Engineer: The target is a gamma-glutamylcyclotransferase from Opitutae, possibly one domain of it: MSNTRPKLFVYGTLRSGGEHEMARYLRANGEFVGAAELPNAALYIVGQHPGVVRSPKIRGSVKGELFELNDEAVLARLDRYEDCDLEAPKDSEYLRRQRLVRVGKSRKVRAWVYEYNRSVEGLKPLAGGVFRPLRD

The starting design is a 77-residue minibinder: RRRRRFRDLSREEIIERIKDDLEIEHDDRDEKEAELENIGSSSGYSEVEAKENLLEELKKFVESEIEFLKRLLEQYQ

Co-folded model of the target and the binder:
Amino acid sequence: MSNTRPKLFVYGTLRSGGEHEMARYLRANGEFVGAAELPNAALYIVGQHPGVVRSPKIRGSVKGELFELNDEAVLARLDRYEDCDLEAPKDSEYLRRQRLVRVGKSRKVRAWVYEYNRSVEGLKPLAGGVFRPLRD
Amino acid sequence: RRRRRFRDLSREEIIERIKDDLEIEHDDRDEKEAELENIGSSSGYSEVEAKENLLEELKKFVESEIEFLKRLLEQYQ
């Protein structure tokens, strides 16, 4: 039987280079697995934070990192940071969904992704689909 | 009724995102079916069986997401 430890794909302030308290929390309560990509997605800057939106018309991908979390409690803590309440999805700024993310050339892995749950009308996506939490 | 820097999705925008998700999931299902049909050109027996098992699990996940999204879409339409 396979391990049920949840996996999380991060693409923004939670990436391994981030100095934010919650990026440190993630590294202390999860294991970096490697670089990954979320297909059919665009990355937007929504205020001071990045957000992803999926679309079948988007041929590009969002670049990020895959973490294996110690347990489900880590997700519960991250939900508060992301303003995600799965019991009130319409009021949530981000919603987490399980998606297939690509690791390496062709391997797909099930991972949680915090996806932006508000309009990005009038915004342009970041070229290259990458966010750099400390220097960009 | 919280107003943020960016507005809430309308009902129509929510429906569109669900439809977009369905299209992606259908494409993923078709890809997994095609990969399963072509299995057997890889190395060794145990590697082939492990790859087949993983593909079947991923396909089952995608199929369950399609079913969920179809039910969710019905609630909004």
């Amino acid at each position: 039987m396979s391990n049920t430890r949840p996996k999380l794909f991060v693409y923004g302030t939670l990436r391994s280079g981030g100095e934010h308290e919650m990026a440190r929390y993630l590294r202390a309560n999860g294991e970096f697995v490697g670089a990954a990509e979320l297909p059919n997605a665009a990355l937007y800057i929504v205020g001071q934070h990045p957000g992803v939106v999926r679309s079948p018309k988007i041929r590009g991908s969002v670049k990020g990192e895959l973490f294996e979390l110690n347990d489900e409690a880590v997700l519960a803590r991250l939900d508060r940071y992301e303003d995600c309440d799965l019991e009130a999805p319409k009021d949530s700024e981000y919603l987490r969904r399980q998606r297939l993310v690509r690791v390496g050339k062709s391997r797909k892995v099930r991972a949680w992704v915090y996806e932006y749950n508000r309009s990005v009308e009038g915004l342009k996506p970041l070229a290259g689909g990458v966010f750099r939490p400390l220097r960009d | 009724r919280r107003r943020r820097r960016f507005r809430d999705l309308s009902r129509e925008e929510i429906i569109e995102r669900i439809k977009d998700d369905l299209e992606i999931e259908h494409d993923d299902r078709d890809e997994k079916e095609a990969e399963l049909e072509n299995i057997g050109s890889s190395s060794g027996y145990s590697e082939v069986e492990a790859k087949e098992n993983l593909l079947e699990e991923l396909k089952k996940f995608v199929e369950s997401e399609i079913e969920f999204l179809k039910r969710l879409l019905e609630q909004y339409q």

What does the site look like?

Analyst: It spans strands and loops rich in positive charge, including target R54, R99, K108, R110 and R118, with nonpolar surface at P56 and L100. The binder meets it with an N-terminal loop and two helices. All structures and binding effects here are computed estimates, untested by experiment. Each round is compared with the template, the best design so far.

Engineer: Can I order L58→N without worrying about losing binding?

Analyst: No, predicted binding drops sharply. Binder L58, in helix 2, rests against target R110, and with asparagine there the model finds no reliable placement for the binder. Losing that nonpolar contact may be more than this particular template can absorb.

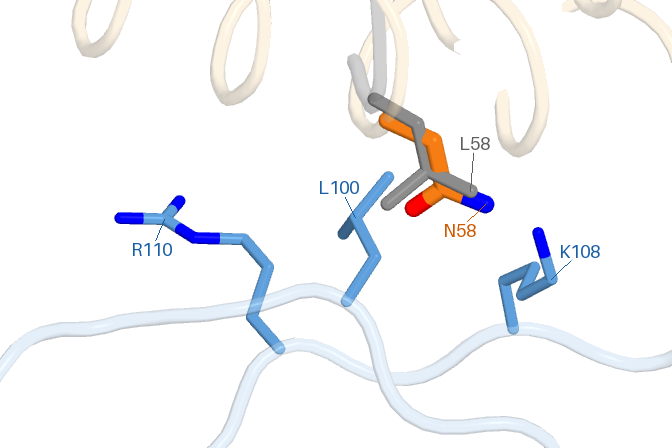
L58→N near target L100, K108 and R110, overlaid on the earlier pose, with the old side chain gray, the new one orange and target residues blue. Dashes in these pictures mark polar contacts in a single prediction; the text goes by what most predictions agree on, which may be fewer bonds.

Engineer: If the E23→P/V62→R variant were made, would it lose grip on the target?

Analyst: Yes, its predicted grip loosens greatly, and no dependable pose emerges. Binder E23 lies against target P56, while V62 grazes target L100. Proline could disrupt helix 1, and arginine brings positive charge toward an already positive surface. Either could be responsible.

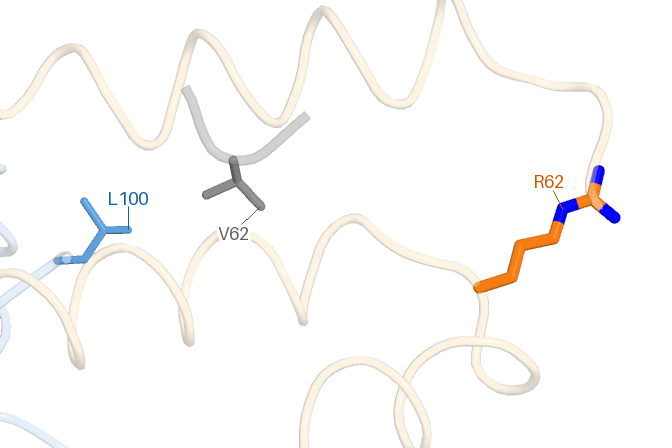
V62→R beside target L100, overlaid on the earlier pose.

Engineer: How's binding affected by D21→N/I24→R?

Analyst: Very negatively, in the prediction, with no convincing bound arrangement. In helix 1, binder D21 forms salt bridges with target R54, R97 and R99, and I24 nestles against target N40, R54, S55 and P56. The pair removes a negative charge and adds a positive one beside those arginines, a plausible cause, though the two effects can't be separated.

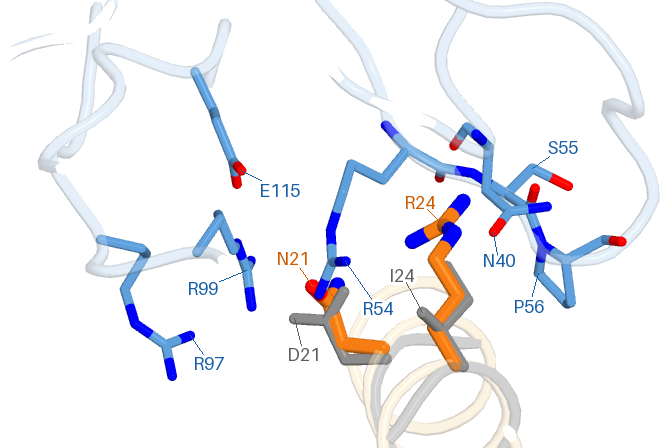
I24→R and D21→N overlaid on the earlier pose, near target R54, P56, R97 and R99.

Engineer: Is the E25→W variant worth synthesizing if my goal is tighter binding?

Analyst: No, it is predicted to bind far worse, and its placement becomes uncertain. Binder E25 pairs with target R54 and R99. Tryptophan is neutral and much bulkier, so lost salt bridges, crowding or both probably explain the drop.

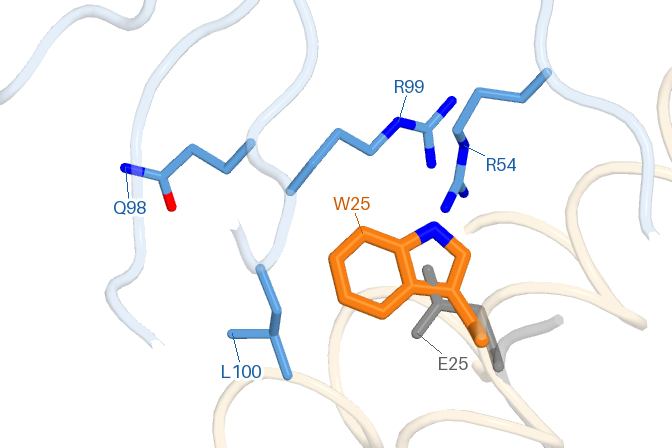
E25→W overlaid on the earlier pose, near target R54, Q98, R99 and L100.

Engineer: Is I24→F an upgrade?

Analyst: No, a large predicted downgrade. The binder adopts a different pose, in which F24 meets target L100 instead of the N40, R54, S55 and P56 patch. Both side chains are hydrophobic, so I infer that the ring is the wrong size or shape for the original spot.

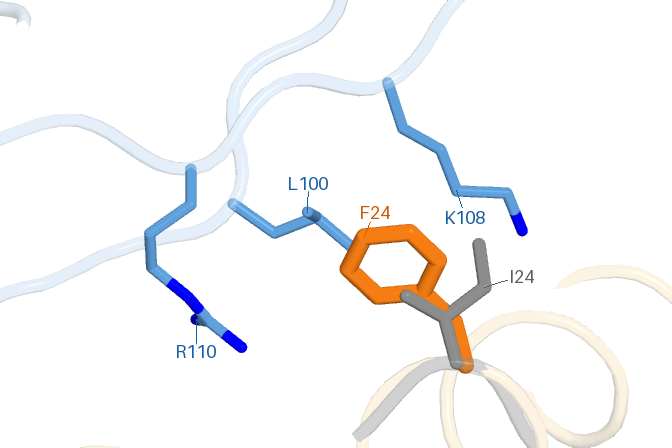
I24→F near target L100, K108 and R110, with the old binder overlaid on the new pose.

Engineer: Can I order K32→L without worrying about losing binding?

Analyst: Yes, modeled binding improves. Binder K32, in helix 1, sits near target K108, positive against positive. Leucine only brushes L100 and K108, so relief of repulsion is the likelier explanation. Binder E35 gains a salt bridge to K108, E31 lies against it, and D28 reaches L100, while the R4 contact with target R118 and the L58 contact with R110 disappear. K32→L enters the template.

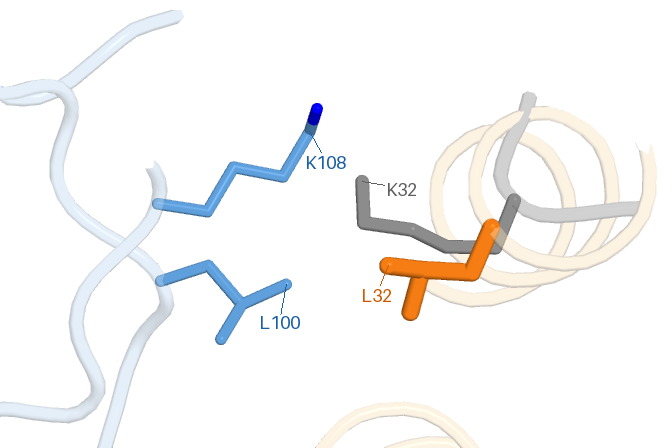
K32→L beside target L100 and K108.

Engineer: Would an R7→G variant lose grip on the target?

Analyst: No, its predicted grip stays about the same. Binder R7, in the N-terminal loop, touches target S119 and forms a salt bridge with E121. Glycine gives up both but keeps the backbone-to-backbone hydrogen bond with S119, which may matter more than the side chain. The template keeps R7.

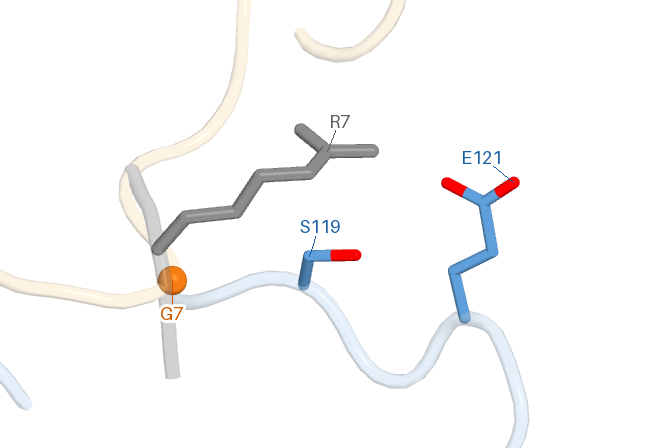
R7→G beside target S119 and E121.

Engineer: How's binding affected by D8→Y/L58→N?

Analyst: Positively, according to the model. Binder D8 hardly reaches target R118, whereas Y8 lies against it, as aromatic rings often do with arginine. L58 leans on target K108 in this template, and N58 instead hydrogen-bonds to the K108 backbone and touches L100. Binder L54 and F61 pick up target R107 and R99, while the contacts that D28, E31 and E35 had gained fall away.

L58→N alone was harmful in the starting design, so its effect may depend on context, or Y8 may outweigh a cost. Neither replacement can claim the gain alone, and both join K32→L in the template.

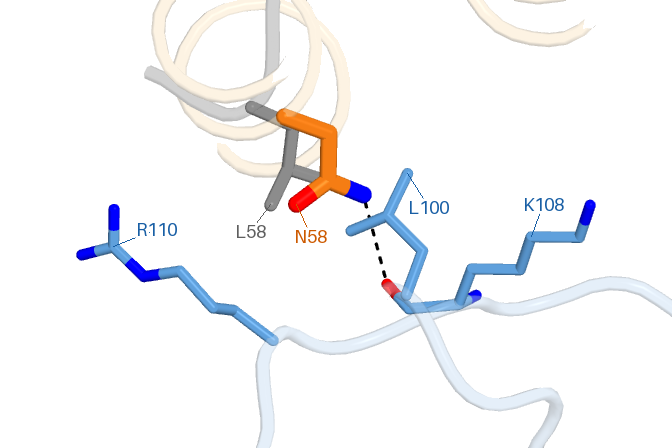
L58→N beside target L100, K108 and R110.

Engineer: Is F6→N worth synthesizing for tighter binding?

Analyst: Probably not, as predicted binding looks unchanged. Binder F6, in the loop, only skims target Y116 and R118 in this template. Asparagine hydrogen-bonds to Y116, and binder Y76 gains a contact with target K90. Trading a marginal ring contact for a polar one seems to break even.

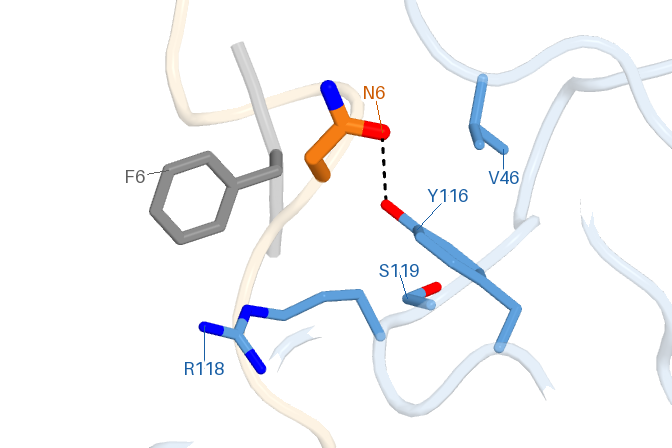
F6→N near target V46, Y116, R118 and S119.

Engineer: Is I24→L an upgrade?

Analyst: No, more of a sidegrade in the model. Leucine touches the same target residues, N40, R54, S55 and P56, and binder Y76 again reaches target K90. Taken with the phenylalanine result, this suggests the spot suits a medium-sized aliphatic side chain. I24 stays.

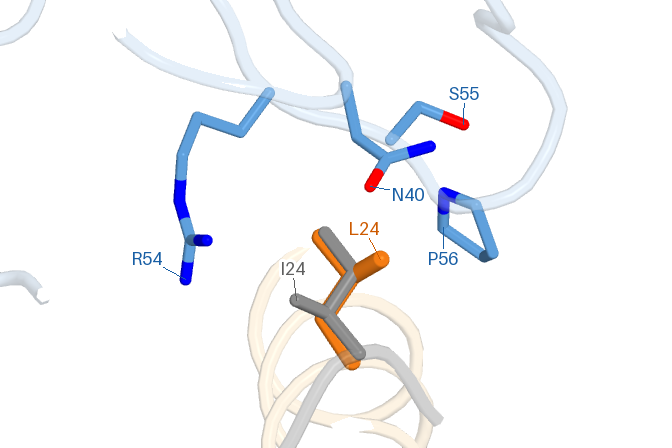
I24→L against target N40, R54, S55 and P56.

Engineer: Can I order F6→N/E35→D without worrying about losing binding?

Analyst: Yes, binding is expected to hold steady. Where F6 made glancing contacts, N6 rests on target Y116 and hydrogen-bonds to it and to the S119 backbone. Binder position 35, in helix 1, has no consistent partner with either acid. The added bonds bring no clear gain, perhaps because they only replace bonds to water.

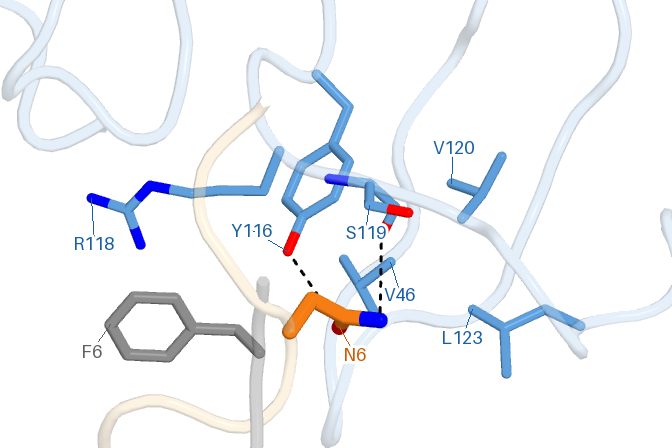
F6→N with nearby target residues including Y116, R118 and S119.

Engineer: If E65→D were made, would it lose grip?

Analyst: No, its modeled grip is essentially the same. Binder E65, in helix 2, just reaches target Q98, while aspartate forms salt bridges with R97 and R99. The charge is conserved, and exposed ion pairs often add little, which may be why the template goes unbeaten.

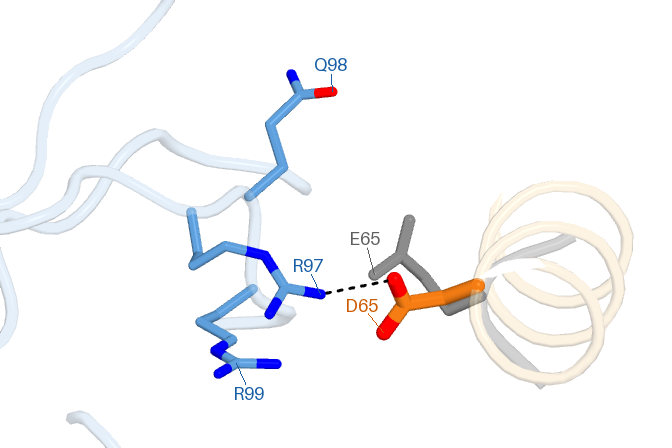
E65→D beside target R97, Q98 and R99.

Engineer: How's binding affected by Y8→K/F61→Q?

Analyst: Negatively, by prediction. Binder K8 still touches target R118 and adds a salt bridge to D91. In helix 2, F61 covers target Q98, R99, L100 and R110, but glutamine keeps only R110 and a hydrogen bond to the Q98 backbone. Binder L54 also loses target R107. The new polar contacts apparently don't make up for the two rings, though I can't say which loss costs more.

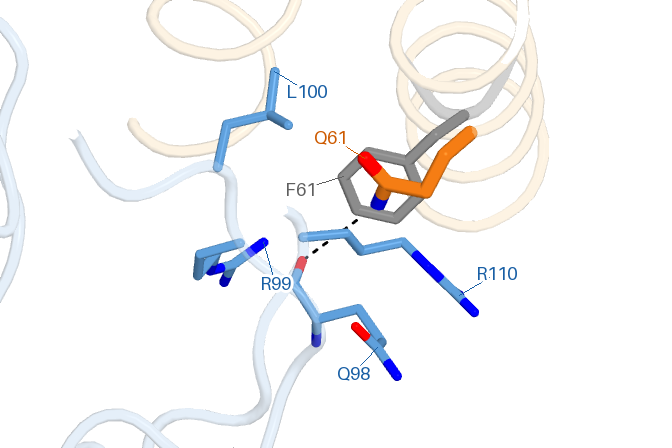
F61→Q beside target Q98, R99, L100 and R110.

Engineer: Is E35→D by itself worth synthesizing for tighter binding?

Analyst: Probably not, since computed binding is about level. Neither acid holds a lasting contact with the target in this template, so shortening the side chain has little to act on.

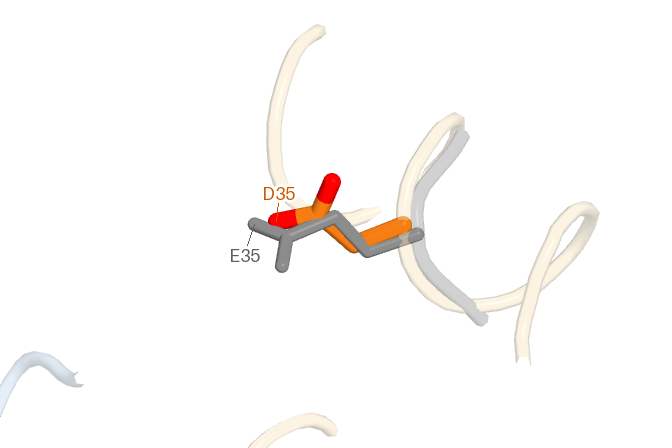
E35→D, with no target residue close enough to be drawn.

Engineer: Is L54→Y/V62→M an upgrade?

Analyst: No, a predicted downgrade. Binder L54, in helix 2, touches target R107. Tyrosine keeps that contact, reaches K108 and hydrogen-bonds to its backbone, while M62 meets target L100 more fully than valine did. These contacts don't explain the loss, and it can't be assigned to either replacement.

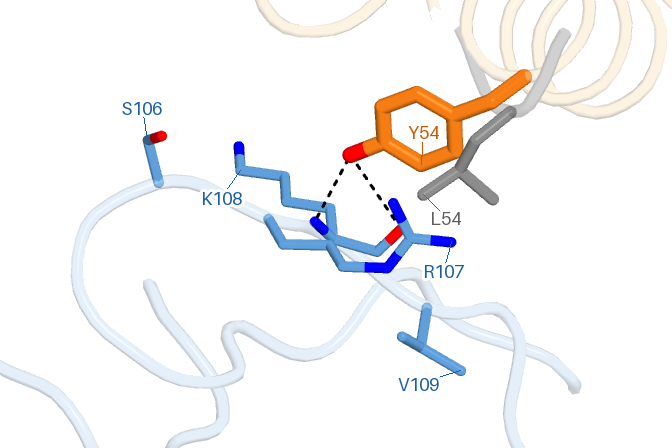
L54→Y beside target S106, R107, K108 and V109.

Engineer: Can I order F6→N/L54→E without worrying about losing binding?

Analyst: Yes, the prediction is that binding holds. Binder N6 again hydrogen-bonds to target Y116 and the S119 backbone. E54 keeps leucine's contact with target R107 and adds a salt bridge. The charges match, but the pair brings no clear benefit and isn't carried forward.

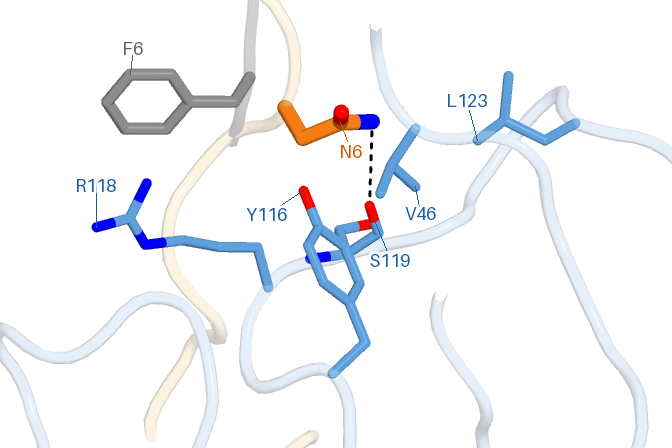
F6→N near target V46, Y116, R118, S119 and L123.

Engineer: Would R7→G loosen the grip of the present template?

Analyst: No, predicted grip again stays about the same. Here binder R7 also has an additional hydrogen bond to target S119. Glycine loses that, the side-chain contact and the E121 salt bridge, yet retains the backbone bond to S119. A similar result in two templates suggests this side chain is dispensable.

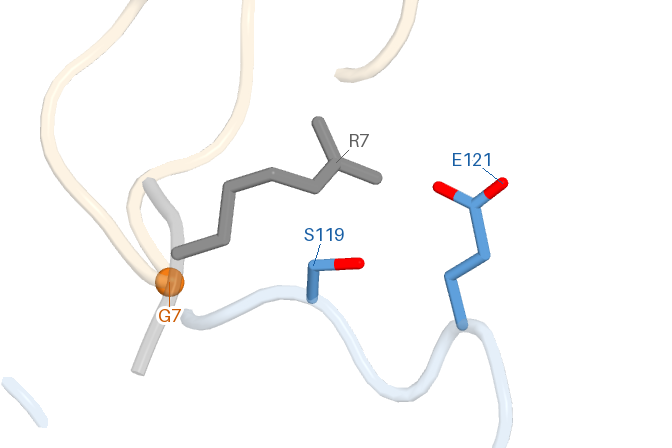
R7→G next to target S119 and E121.

Engineer: Which design comes out best overall?

Analyst: The one carrying D8→Y/K32→L/L58→N, which is predicted to bind better than the start and has a confidently modeled interface: RRRRRFRYLSREEIIERIKDDLEIEHDDRDELEAELENIGSSSGYSEVEAKENLLEENKKFVESEIEFLKRLLEQYQ

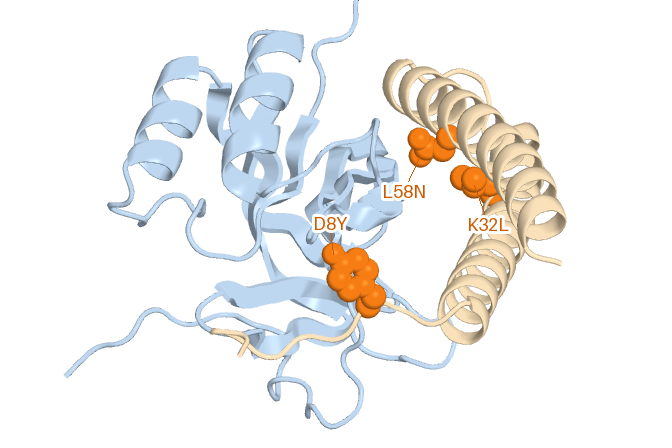
The whole final complex, with the target pale blue, the binder pale orange and side chains that differ from the start as orange spheres.

Engineer: What does this target want from a binder?

Analyst: In helix 1, the predictions favor acids at binder positions 21 and 25 facing target R54 and R99, and isoleucine or leucine at 24 against the patch around P56. Near target K108, which pairs with binder D28 and E31, they favor leucine over lysine at 32.

In helix 2, they favor F61 spread across target Q98, R99, L100 and R110, and in the loop, Y8 against target R118, though the evidence for both rings comes from paired replacements. N58 reaches the K108 backbone but is supported only alongside Y8 and L32. Binder L9, R17 and the backbone at 7 hold the target's Y116 to S119 stretch, although 9 and 17 were never varied. Positions 6, 7, 35 and 65 tolerate the replacements tried.

The predictions argue against bulky rings at 24 or 25, added positive charge near the target's basic residues and, less certainly, proline in helix 1. An extra hydrogen bond or salt bridge does not by itself mean tighter predicted binding.